Researcher: The target is a DUF2203 domain-containing protein from Actinomycetes, and the binder is a 67-residue minibinder.

Target sequence: MERIFTLDEARALLPAVMREAAELIAARADLAEIDFERRTGGRSELGGLPELKGLQARIEEILSGWSEQGIEVKGIAPVLVDFPSLLDGVSVRLCWIEGERELGWYHRTELGFAGRRPL

Starting binder: MYRLVFFLDKEVVLFDKNHKVIFKSDTDDPDKNLDAVKAYIEENGIDPGKVREIRIKKKKDEILLGR

Computed backbone of the complex, before any changes:
């Protein structure tokens, strides 16, 4: 059963989501560097396979935490999350993409990202 | 918080709170891998209530390519 967020609830959660997203983004970048060095025969100063696996685990831990709260993860590179909501009786997604400084956008549930409008 | 991680439902890896691997088992038998990590947790006095389970079904390429 889908959790429905009010705008106030989603905005209250956003600071934590942004902090967790910043951690995910850093882990994603480190993962990319380690993966690149391993595939090209180099050794990364960030480590090897154990460090790569730990980064995967941390990313999944963050993603699972959002899903458990009822937040929908629509993308990981870039990070795109949706809060299911109702505006004037219409089913929408209150949406945030990495780099945005506030929760300022929504789209109708049926339209996806292409239908984004300002709140 | 320790993280017990299952990669693609086969390999098990236990990480400590500093993200360091402290145990792993990757045999072809997932039940043996699970039994081994449970034994390690018990033998080393790790509180099961301090262990979070994480299941990774996505390969790293799905993370890196945005899929």
């Amino acid at each position: 059963m889908e959790r429905i967020f009010t705008l106030d609830e989603a905005r209250a959660l956003l600071p934590a989501v942004m902090r967790e997203a910043a951690e995910l983004i850093a882990a994603r970048a480190d993962l990319a560097e380690i993966d690149f060095e391993r595939r090209t025969g180099g050794r990364s100063e960030l480590g090897g396979l154990p460090e790569l696996k730990g980064l995967q685990a941390r990313i999944e831990e963050i993603l699972s935490g959002w899903s458990e709260q009822g937040i929908e993860v629509k993308g990981i590179a870039p990070v795109l999350v949706d809060f299911p909501s109702l505006l004037d009786g219409v089913s929408v997604r209150l949406c945030w993409i990495e780099g945005e400084r506030e929760l300022g956008w929504y789209h109708r549930t049926e339209l996806g990202f292409a239908g984004r409008r300002p709140l | 918080m320790y993280r017990l991680v299952f990669f693609l439902d086969k390999e098990v890896v236990l990480f400590d709170k500093n993200h360091k691997v402290i145990f792993k088992s990757d045999t072809d038998d997932p039940d043996k891998n699970l039994d081994a990590v449970k034994a390690y947790i018990e033998e080393n006095g790790i509180d099961p209530g301090k262990v979070r389970e994480i299941r990774i079904k996505k390969k790293k390429d799905e993370i890196l390519l945005g899929r």

How does this design sit on the target?

Modeller: The prediction cannot place it with any certainty. Every structure and outcome we discuss is a computed view of the interface, with no laboratory measurement behind it.

Researcher: What happens with Arg55Lys, in the binder's fourth strand?

Modeller: It comes out ahead in the prediction and becomes the current lead. The binder now takes a definite position, but Lys55 keeps the positive charge and only grazes target Glu60, so its contacts don't explain the gain.

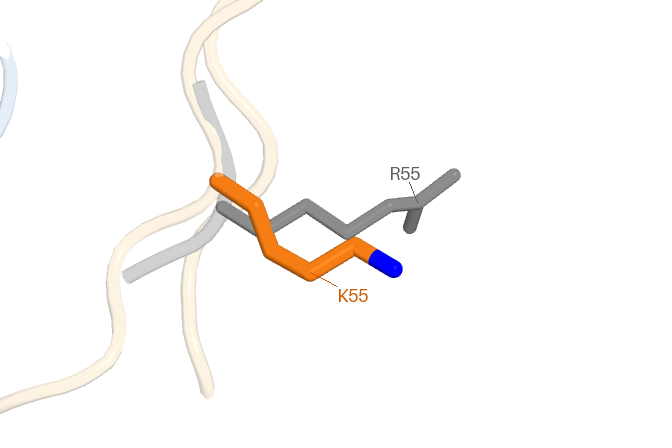
Arg55Lys, with the old side chain gray and the new one orange; target residues are blue in close-ups, but none is near enough to appear here. Here and below, any dashes link polar atoms that lie close in one sampled model; only those that persist from model to model count as bonds in the text.

Researcher: With Lys55 in place, what about Arg3Phe/Val13Ala/Ile63Asp?

Modeller: Computed binding goes down sharply, and the placement becomes uncertain. In the current lead, Arg3 on the first strand forms a salt bridge with target Glu61, while Ile63 in the second helix rests against target Leu31, Ile59 and Ile76. Binder Val13 has no consistent contact. Losing the bridge and putting a charge in a hydrophobic patch could both hurt.

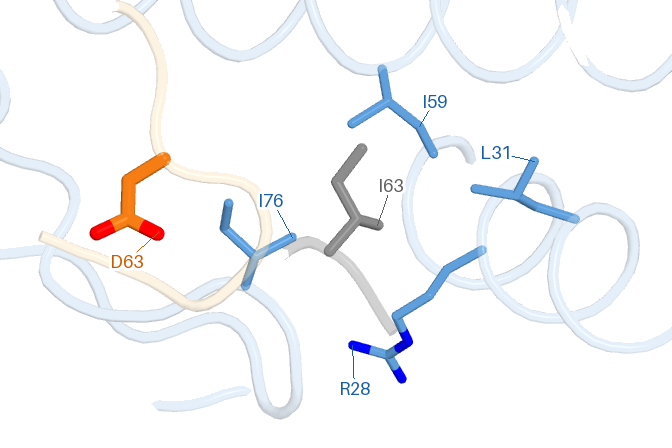
Ile63Asp, overlaid on the earlier pose, with target Arg28, Leu31, Ile59 and Ile76.

Researcher: And Phe15Gln/Lys60Leu/Leu64Phe?

Modeller: That candidate is predicted to bind far worse and finds no reliable position. Beforehand, binder Phe15 lies against target Lys53 and Gly54, binder Lys60 touches target Leu52 and pairs with Asp35, and binder Leu64 meets target Leu31, Ala32 and Asp35. Aromatic surface, charge and shape change together, so none can be singled out.

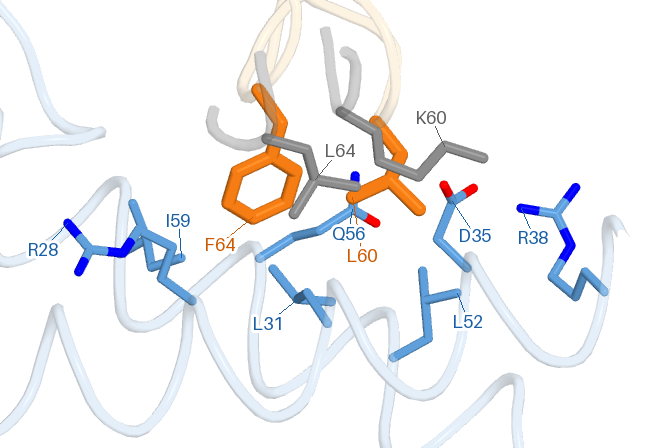
Lys60Leu/Leu64Phe, with target residues including Leu31, Asp35 and Leu52.

Researcher: What does Arg3Glu do alone?

Modeller: It is predicted to weaken binding greatly, leaving no dependable pose. The salt bridge partner of target Glu61 becomes another acid, which probably turns attraction into repulsion.

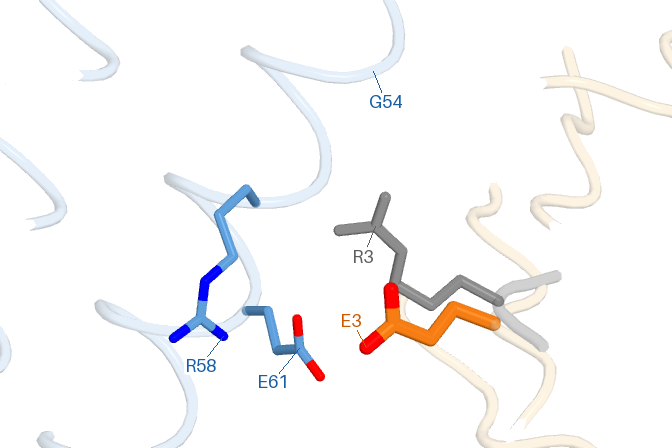
Arg3Glu, superimposed on the earlier pose, with target Gly54, Arg58 and Glu61.

Researcher: How about His19Tyr, in a binder loop?

Modeller: Computed binding goes up a great deal, making this the current lead. The histidine has no lasting contact, whereas tyrosine lies against target Gly54, Ala57 and Arg58 and hydrogen bonds to Glu61. The small glycine and alanine plausibly leave room on the target helix for a larger ring.

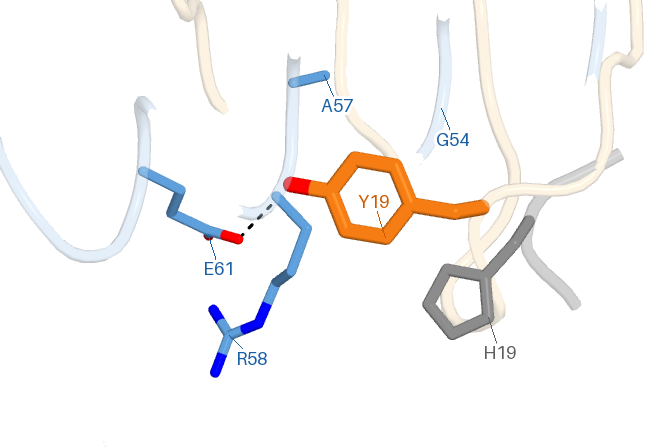
His19Tyr beside target Gly54, Ala57, Arg58 and Glu61.

Researcher: The current lead now carries Lys55 and Tyr19. What does Lys60Thr do to it?

Modeller: It comes out far behind in the prediction. Binder Lys60 touches target Leu31 and Leu52 and forms a salt bridge with Asp35. Threonine still meets Leu31 and Asp35 and hydrogen bonds to target Gln56, but that bridge goes, as does one between binder Asp9 and target Lys53. In this arrangement, the new contacts seem too little compensation.

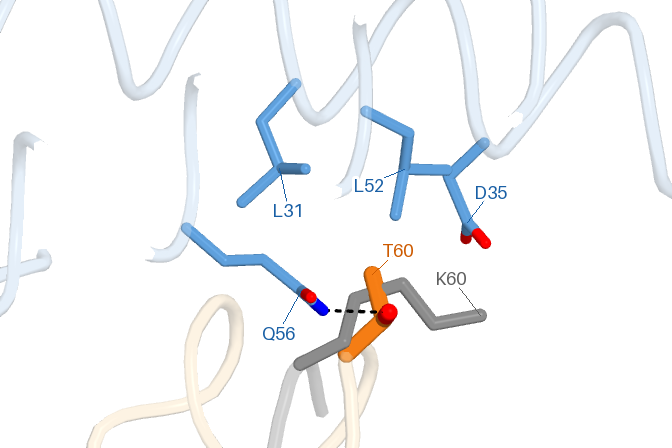
Lys60Thr with target Leu31, Asp35, Leu52 and Gln56.

Researcher: And Phe7Tyr, on the binder's first strand?

Modeller: It is predicted to impair binding. Either ring rests on target Lys53, and the added hydroxyl hydrogen bonds to that residue's backbone. The contacts don't account for the decline, though a polar group generally has to shed water to make such a bond.

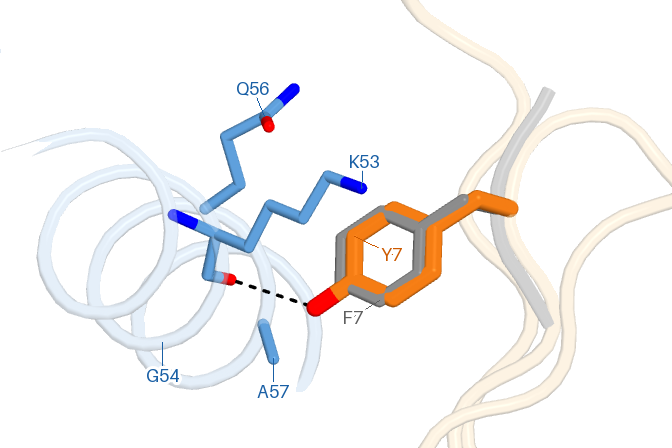
Phe7Tyr near target Lys53, Gly54, Gln56 and Ala57.

Researcher: How does Phe7Arg/Ile54Val/Lys60Tyr fare?

Modeller: It is predicted to bind much worse, and the binder shifts. Its Arg7 only skims target Lys53, a like charge, and Gln56. Its smaller Val54 keeps target Glu61 but trades Glu60 for Ala57. Its Tyr60 lies on target Leu63 and Ile76, without the bridge to Asp35. Any of these changes could contribute.

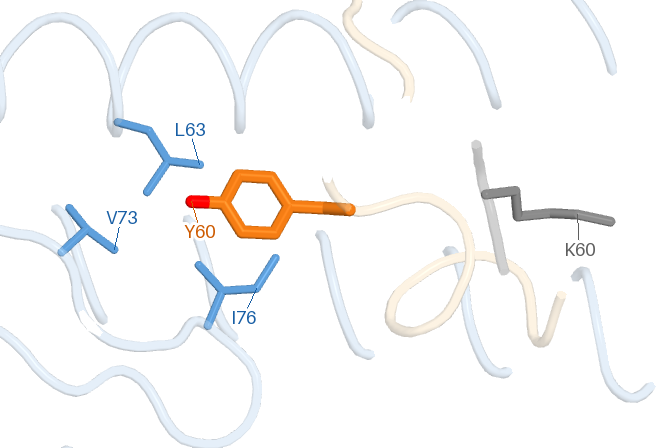
Lys60Tyr, with the old binder overlaid on the new pose, near target Leu63, Val73 and Ile76.

Researcher: What about Gly66Trp, near the binder's C-terminus?

Modeller: Computed binding drops steeply. Glycine just brushes target Ala77, while tryptophan lies against target Gly75 and Ile76. Elsewhere, binder Asp9 loses target Lys53 and binder Lys57 loses target Glu60. Accommodating the bulky ring may disturb the rest of the interface.

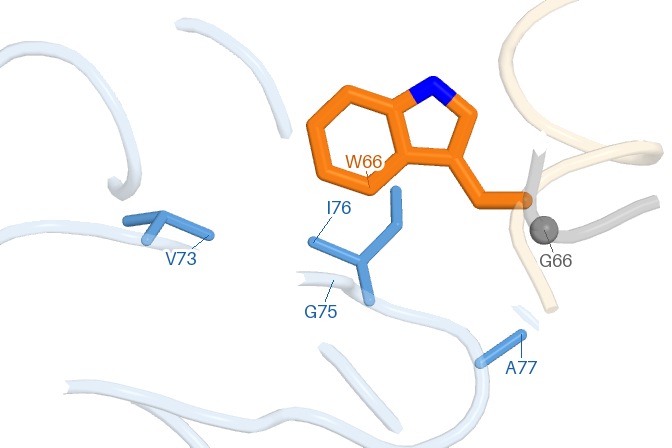
Gly66Trp with target Val73, Gly75, Ile76 and Ala77.

Researcher: And Asp61Ser, in the binder's second helix?

Modeller: This one comes out behind in the prediction. The aspartate sits near a like charge, target Asp35, and serine makes no consistent contact. Removing repulsion would be expected to help, so the contacts leave this unexplained.

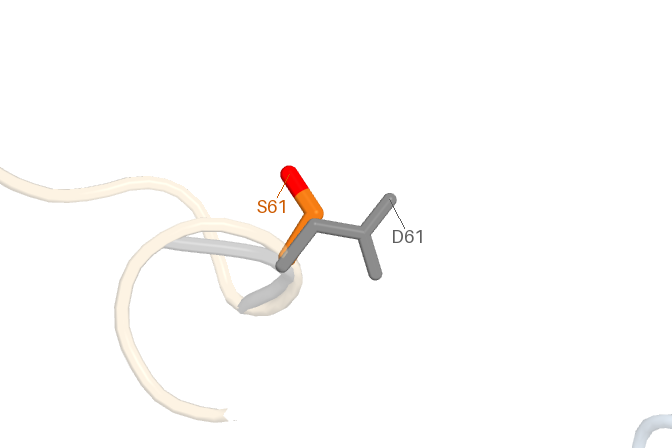
Asp61Ser, with no target residue near enough to show.

Researcher: What happens with Tyr19Phe/Lys57Ala/Lys58Gly?

Modeller: Together they are predicted to weaken binding severely. Binder Phe19 keeps the ring contacts but cannot hydrogen bond to target Glu61. Binder Lys57 normally touches target Glu60 and makes a backbone hydrogen bond with it, while alanine hardly reaches it. Glycine gives up binder Lys58's contacts with target Leu63 and Ile76 and may loosen the helix. The pose moves too, so the causes are entangled.

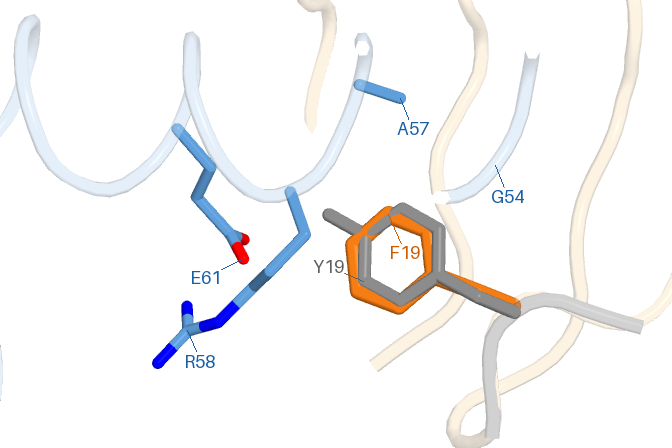
Tyr19Phe beside target Gly54, Ala57, Arg58 and Glu61.

Researcher: And Lys57Ala/Lys59Asp/Ile63Ser?

Modeller: It falls far behind in the prediction. None of the new residues holds a target contact. Binder Lys59 has none to lose, but position 57 lets go of target Glu60, and position 63 of target Leu31 and Ile59. A small polar serine in place of a hydrophobic side chain is one plausible cause.

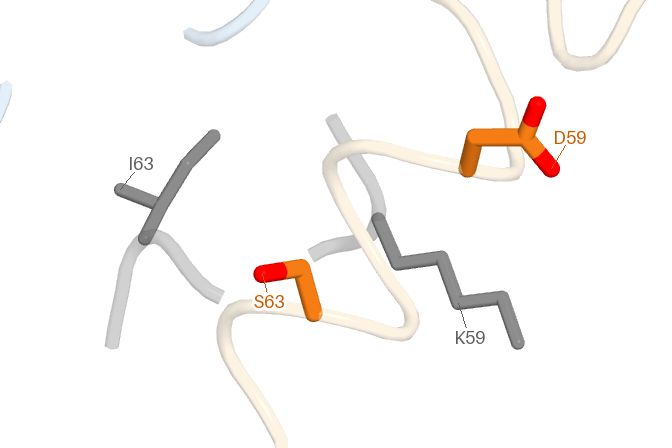
Ile63Ser/Lys59Asp, with the old binder overlaid on the new pose and no target residue close enough to draw.

Researcher: What does Lys60Ile give?

Modeller: Computed binding goes down. Isoleucine touches target Asp35, Leu52 and Gln56 but cannot form the salt bridge, and binder Ile56 loses target Gln56 and Ala57. Hydrophobic contact apparently doesn't replace the charge while this position faces Asp35.

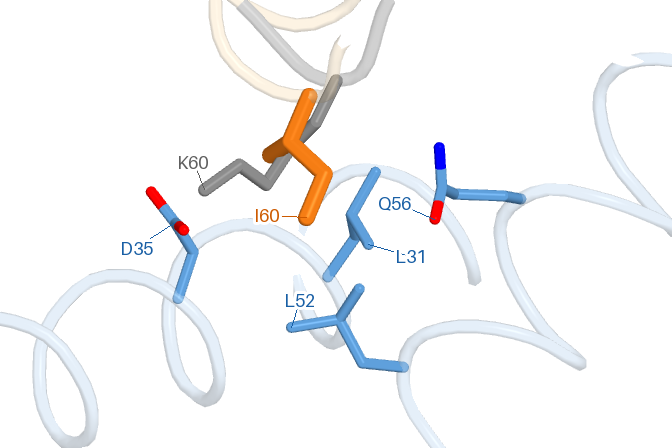
Lys60Ile among target Leu31, Asp35, Leu52 and Gln56.

Researcher: How about Glu11Leu, on the binder's second strand?

Modeller: It is predicted to bind worse. The glutamate's salt bridge with target Lys53 becomes simple packing, and binder Asp9 loses its bridge to the same lysine. This suggests that Lys53 is better served by acidic partners here.

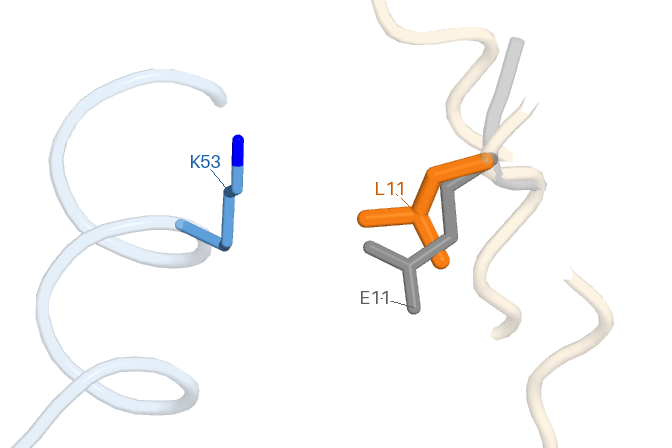
Glu11Leu next to target Lys53.

Researcher: And Lys10Gly/Ile54Phe/Lys57Ala?

Modeller: Predicted binding is essentially unchanged, so the current lead stays. Binder position 10 has no regular contact either way. Phe54 keeps isoleucine's contacts with target Glu60 and Glu61 and adds target Ala57. The binder's own Ala57 retains the backbone hydrogen bond to Glu60, so the lysine side chain appears dispensable in this combination.

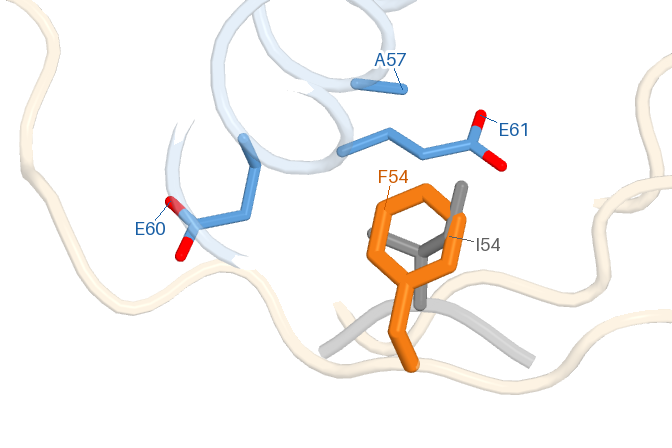
Ile54Phe with target Ala57, Glu60 and Glu61.

Researcher: What about Ile56Asp/Lys57Ala/Ile63Ser?

Modeller: It is predicted to impair binding greatly, and no trustworthy pose remains. In the current lead, loop residue Ile56 rests on target Gln56, Ala57 and Glu60, binder Lys57 also meets Glu60, and binder Ile63 covers target Leu31 and Ile59. Making both isoleucines polar probably costs packing and may put an acid near Glu60.

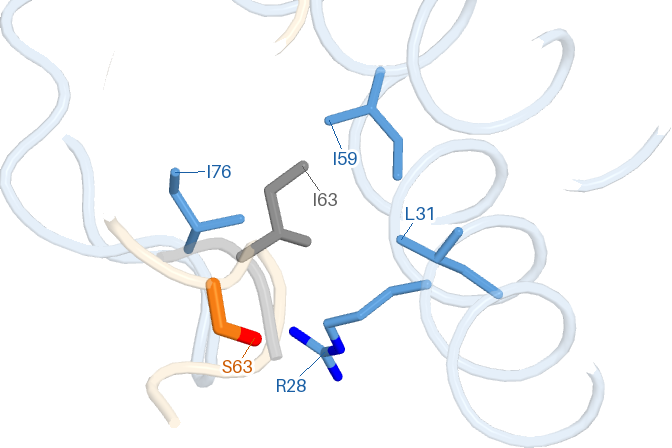
Ile63Ser, overlaid on the earlier pose, with target Arg28, Leu31, Ile59 and Ile76.

Researcher: And Lys57His by itself?

Modeller: Computed binding falls a long way. Histidine loses both the packing and the backbone hydrogen bond with target Glu60, and neighbouring binder Lys58 loses target Leu63. Since alanine is tolerated in one candidate that keeps this bond, the loop's placement may matter more than its charge.

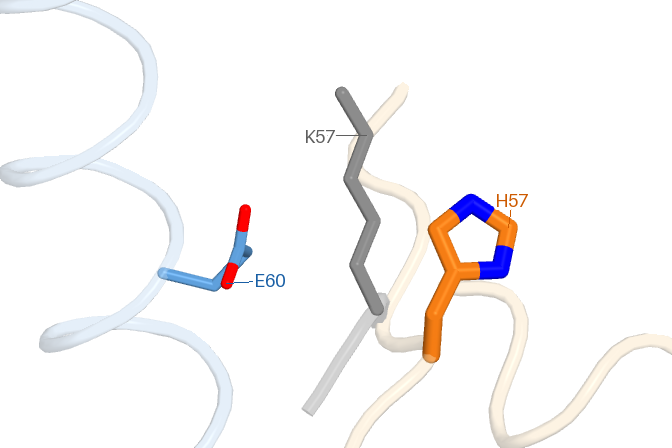
Lys57His near target Glu60.

Researcher: How does Lys55Arg/Lys60Thr/Asp61Ser fare?

Modeller: It is predicted to strengthen binding and becomes the current lead. Binder Arg55, like the lysine, only grazes target Glu60. Binder Thr60 leaves target Asp35, hydrogen bonds to Glu60 and touches Ile76, while Ser61 removes the like charge near Asp35 and brushes target Gln56. Binder Leu64 gains target Arg28 and Ile59, and binder Ile63 trades target Leu31 for Ile76, though binder Lys58 loses its packing.

Alone, Lys60Thr and Asp61Ser each lower computed binding. Combined with the restored arginine, they may let the second helix settle differently.

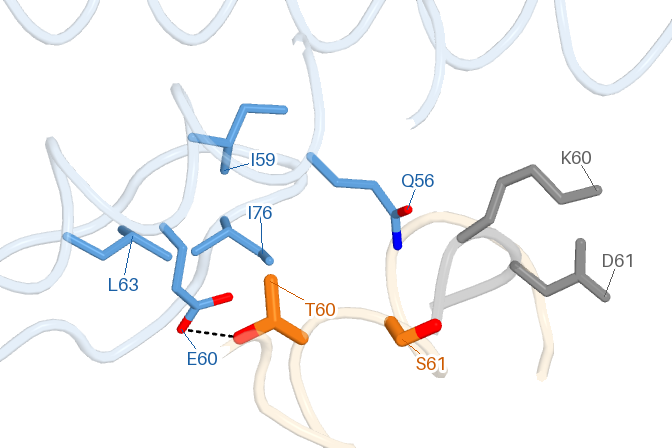
Lys60Thr/Asp61Ser, with the old binder overlaid on the new pose, near target Gln56, Ile59, Glu60, Leu63 and Ile76.

Researcher: From there, what does Phe7Ala/Ile54Lys/Leu65Phe do?

Modeller: It comes out far behind in the prediction, with the binder displaced. Its Ala7 still touches target Lys53, with less surface to offer. Its Lys54 gains a salt bridge with target Glu60 but leaves Glu61, and its Phe65 loses leucine's contacts with target Leu31 and Asp35. Binder Arg52 also loses its bridge to Glu61. The losses seem to outweigh the new pairing, though no mutation is isolated.

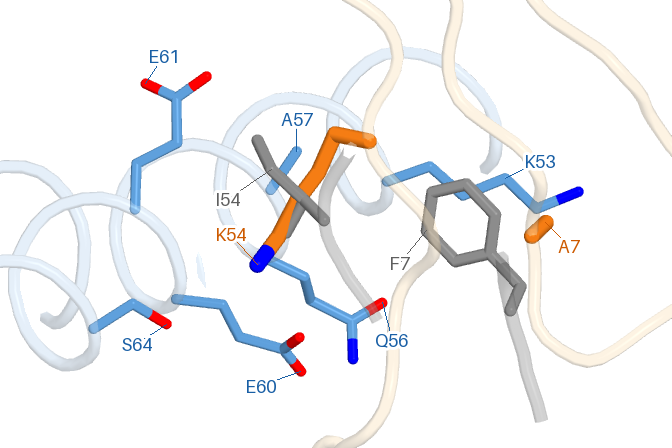
Ile54Lys/Phe7Ala, with target residues including Lys53, Ala57, Glu60 and Glu61.

Researcher: Which candidate is best overall?

Modeller: The one carrying His19Tyr/Lys60Thr/Asp61Ser relative to the start, with position 55 back to arginine. It is predicted to bind far better than the starting design, through a confidently modelled interface.

Its sequence: MYRLVFFLDKEVVLFDKNYKVIFKSDTDDPDKNLDAVKAYIEENGIDPGKVREIRIKKKTSEILLGR

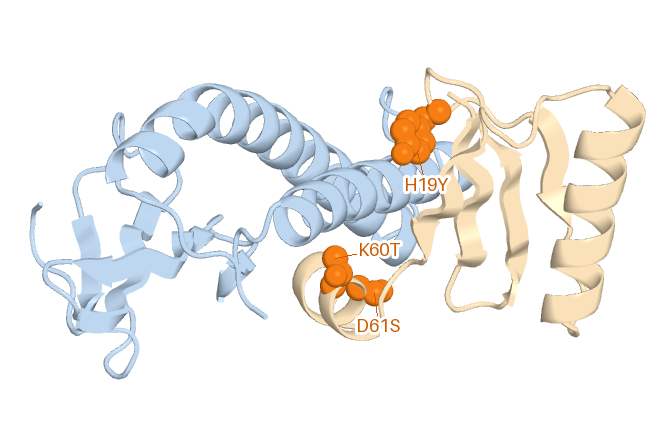
The whole final complex, with the target pale blue, the binder pale orange and the side chains that differ from the start as orange spheres.

Researcher: So what does this target want from a binder?

Modeller: The predictions favor nonpolar packing along the target helix from Lys53 to Glu61, bordered by complementary charges. The clearest single gain is binder Tyr19, with its ring over target Gly54, Ala57 and Arg58 and a hydrogen bond to Glu61. Binder Val5, Phe7, Phe15, Ile54 and Ile56 cover the same stretch. Target Lys53 is paired with acids at binder positions 9 and 11, and target Glu61 with arginines at 3 and 52.

They also favor keeping the binder's loop at 57 against target Glu60, and aliphatic side chains at binder positions 63 to 65 over target Leu31, Ile59 and Ile76. Binder position 60 depends on context: lysine suits it when it faces target Asp35, while threonine comes out ahead only alongside Ser61 and Arg55.

They argue against an acid at binder position 3, tyrosine at 7, leucine at 11, histidine at 57 and tryptophan at 66. Polar replacements for the binder's Ile56 and Ile63 also look best avoided, although that evidence comes only from combined mutations.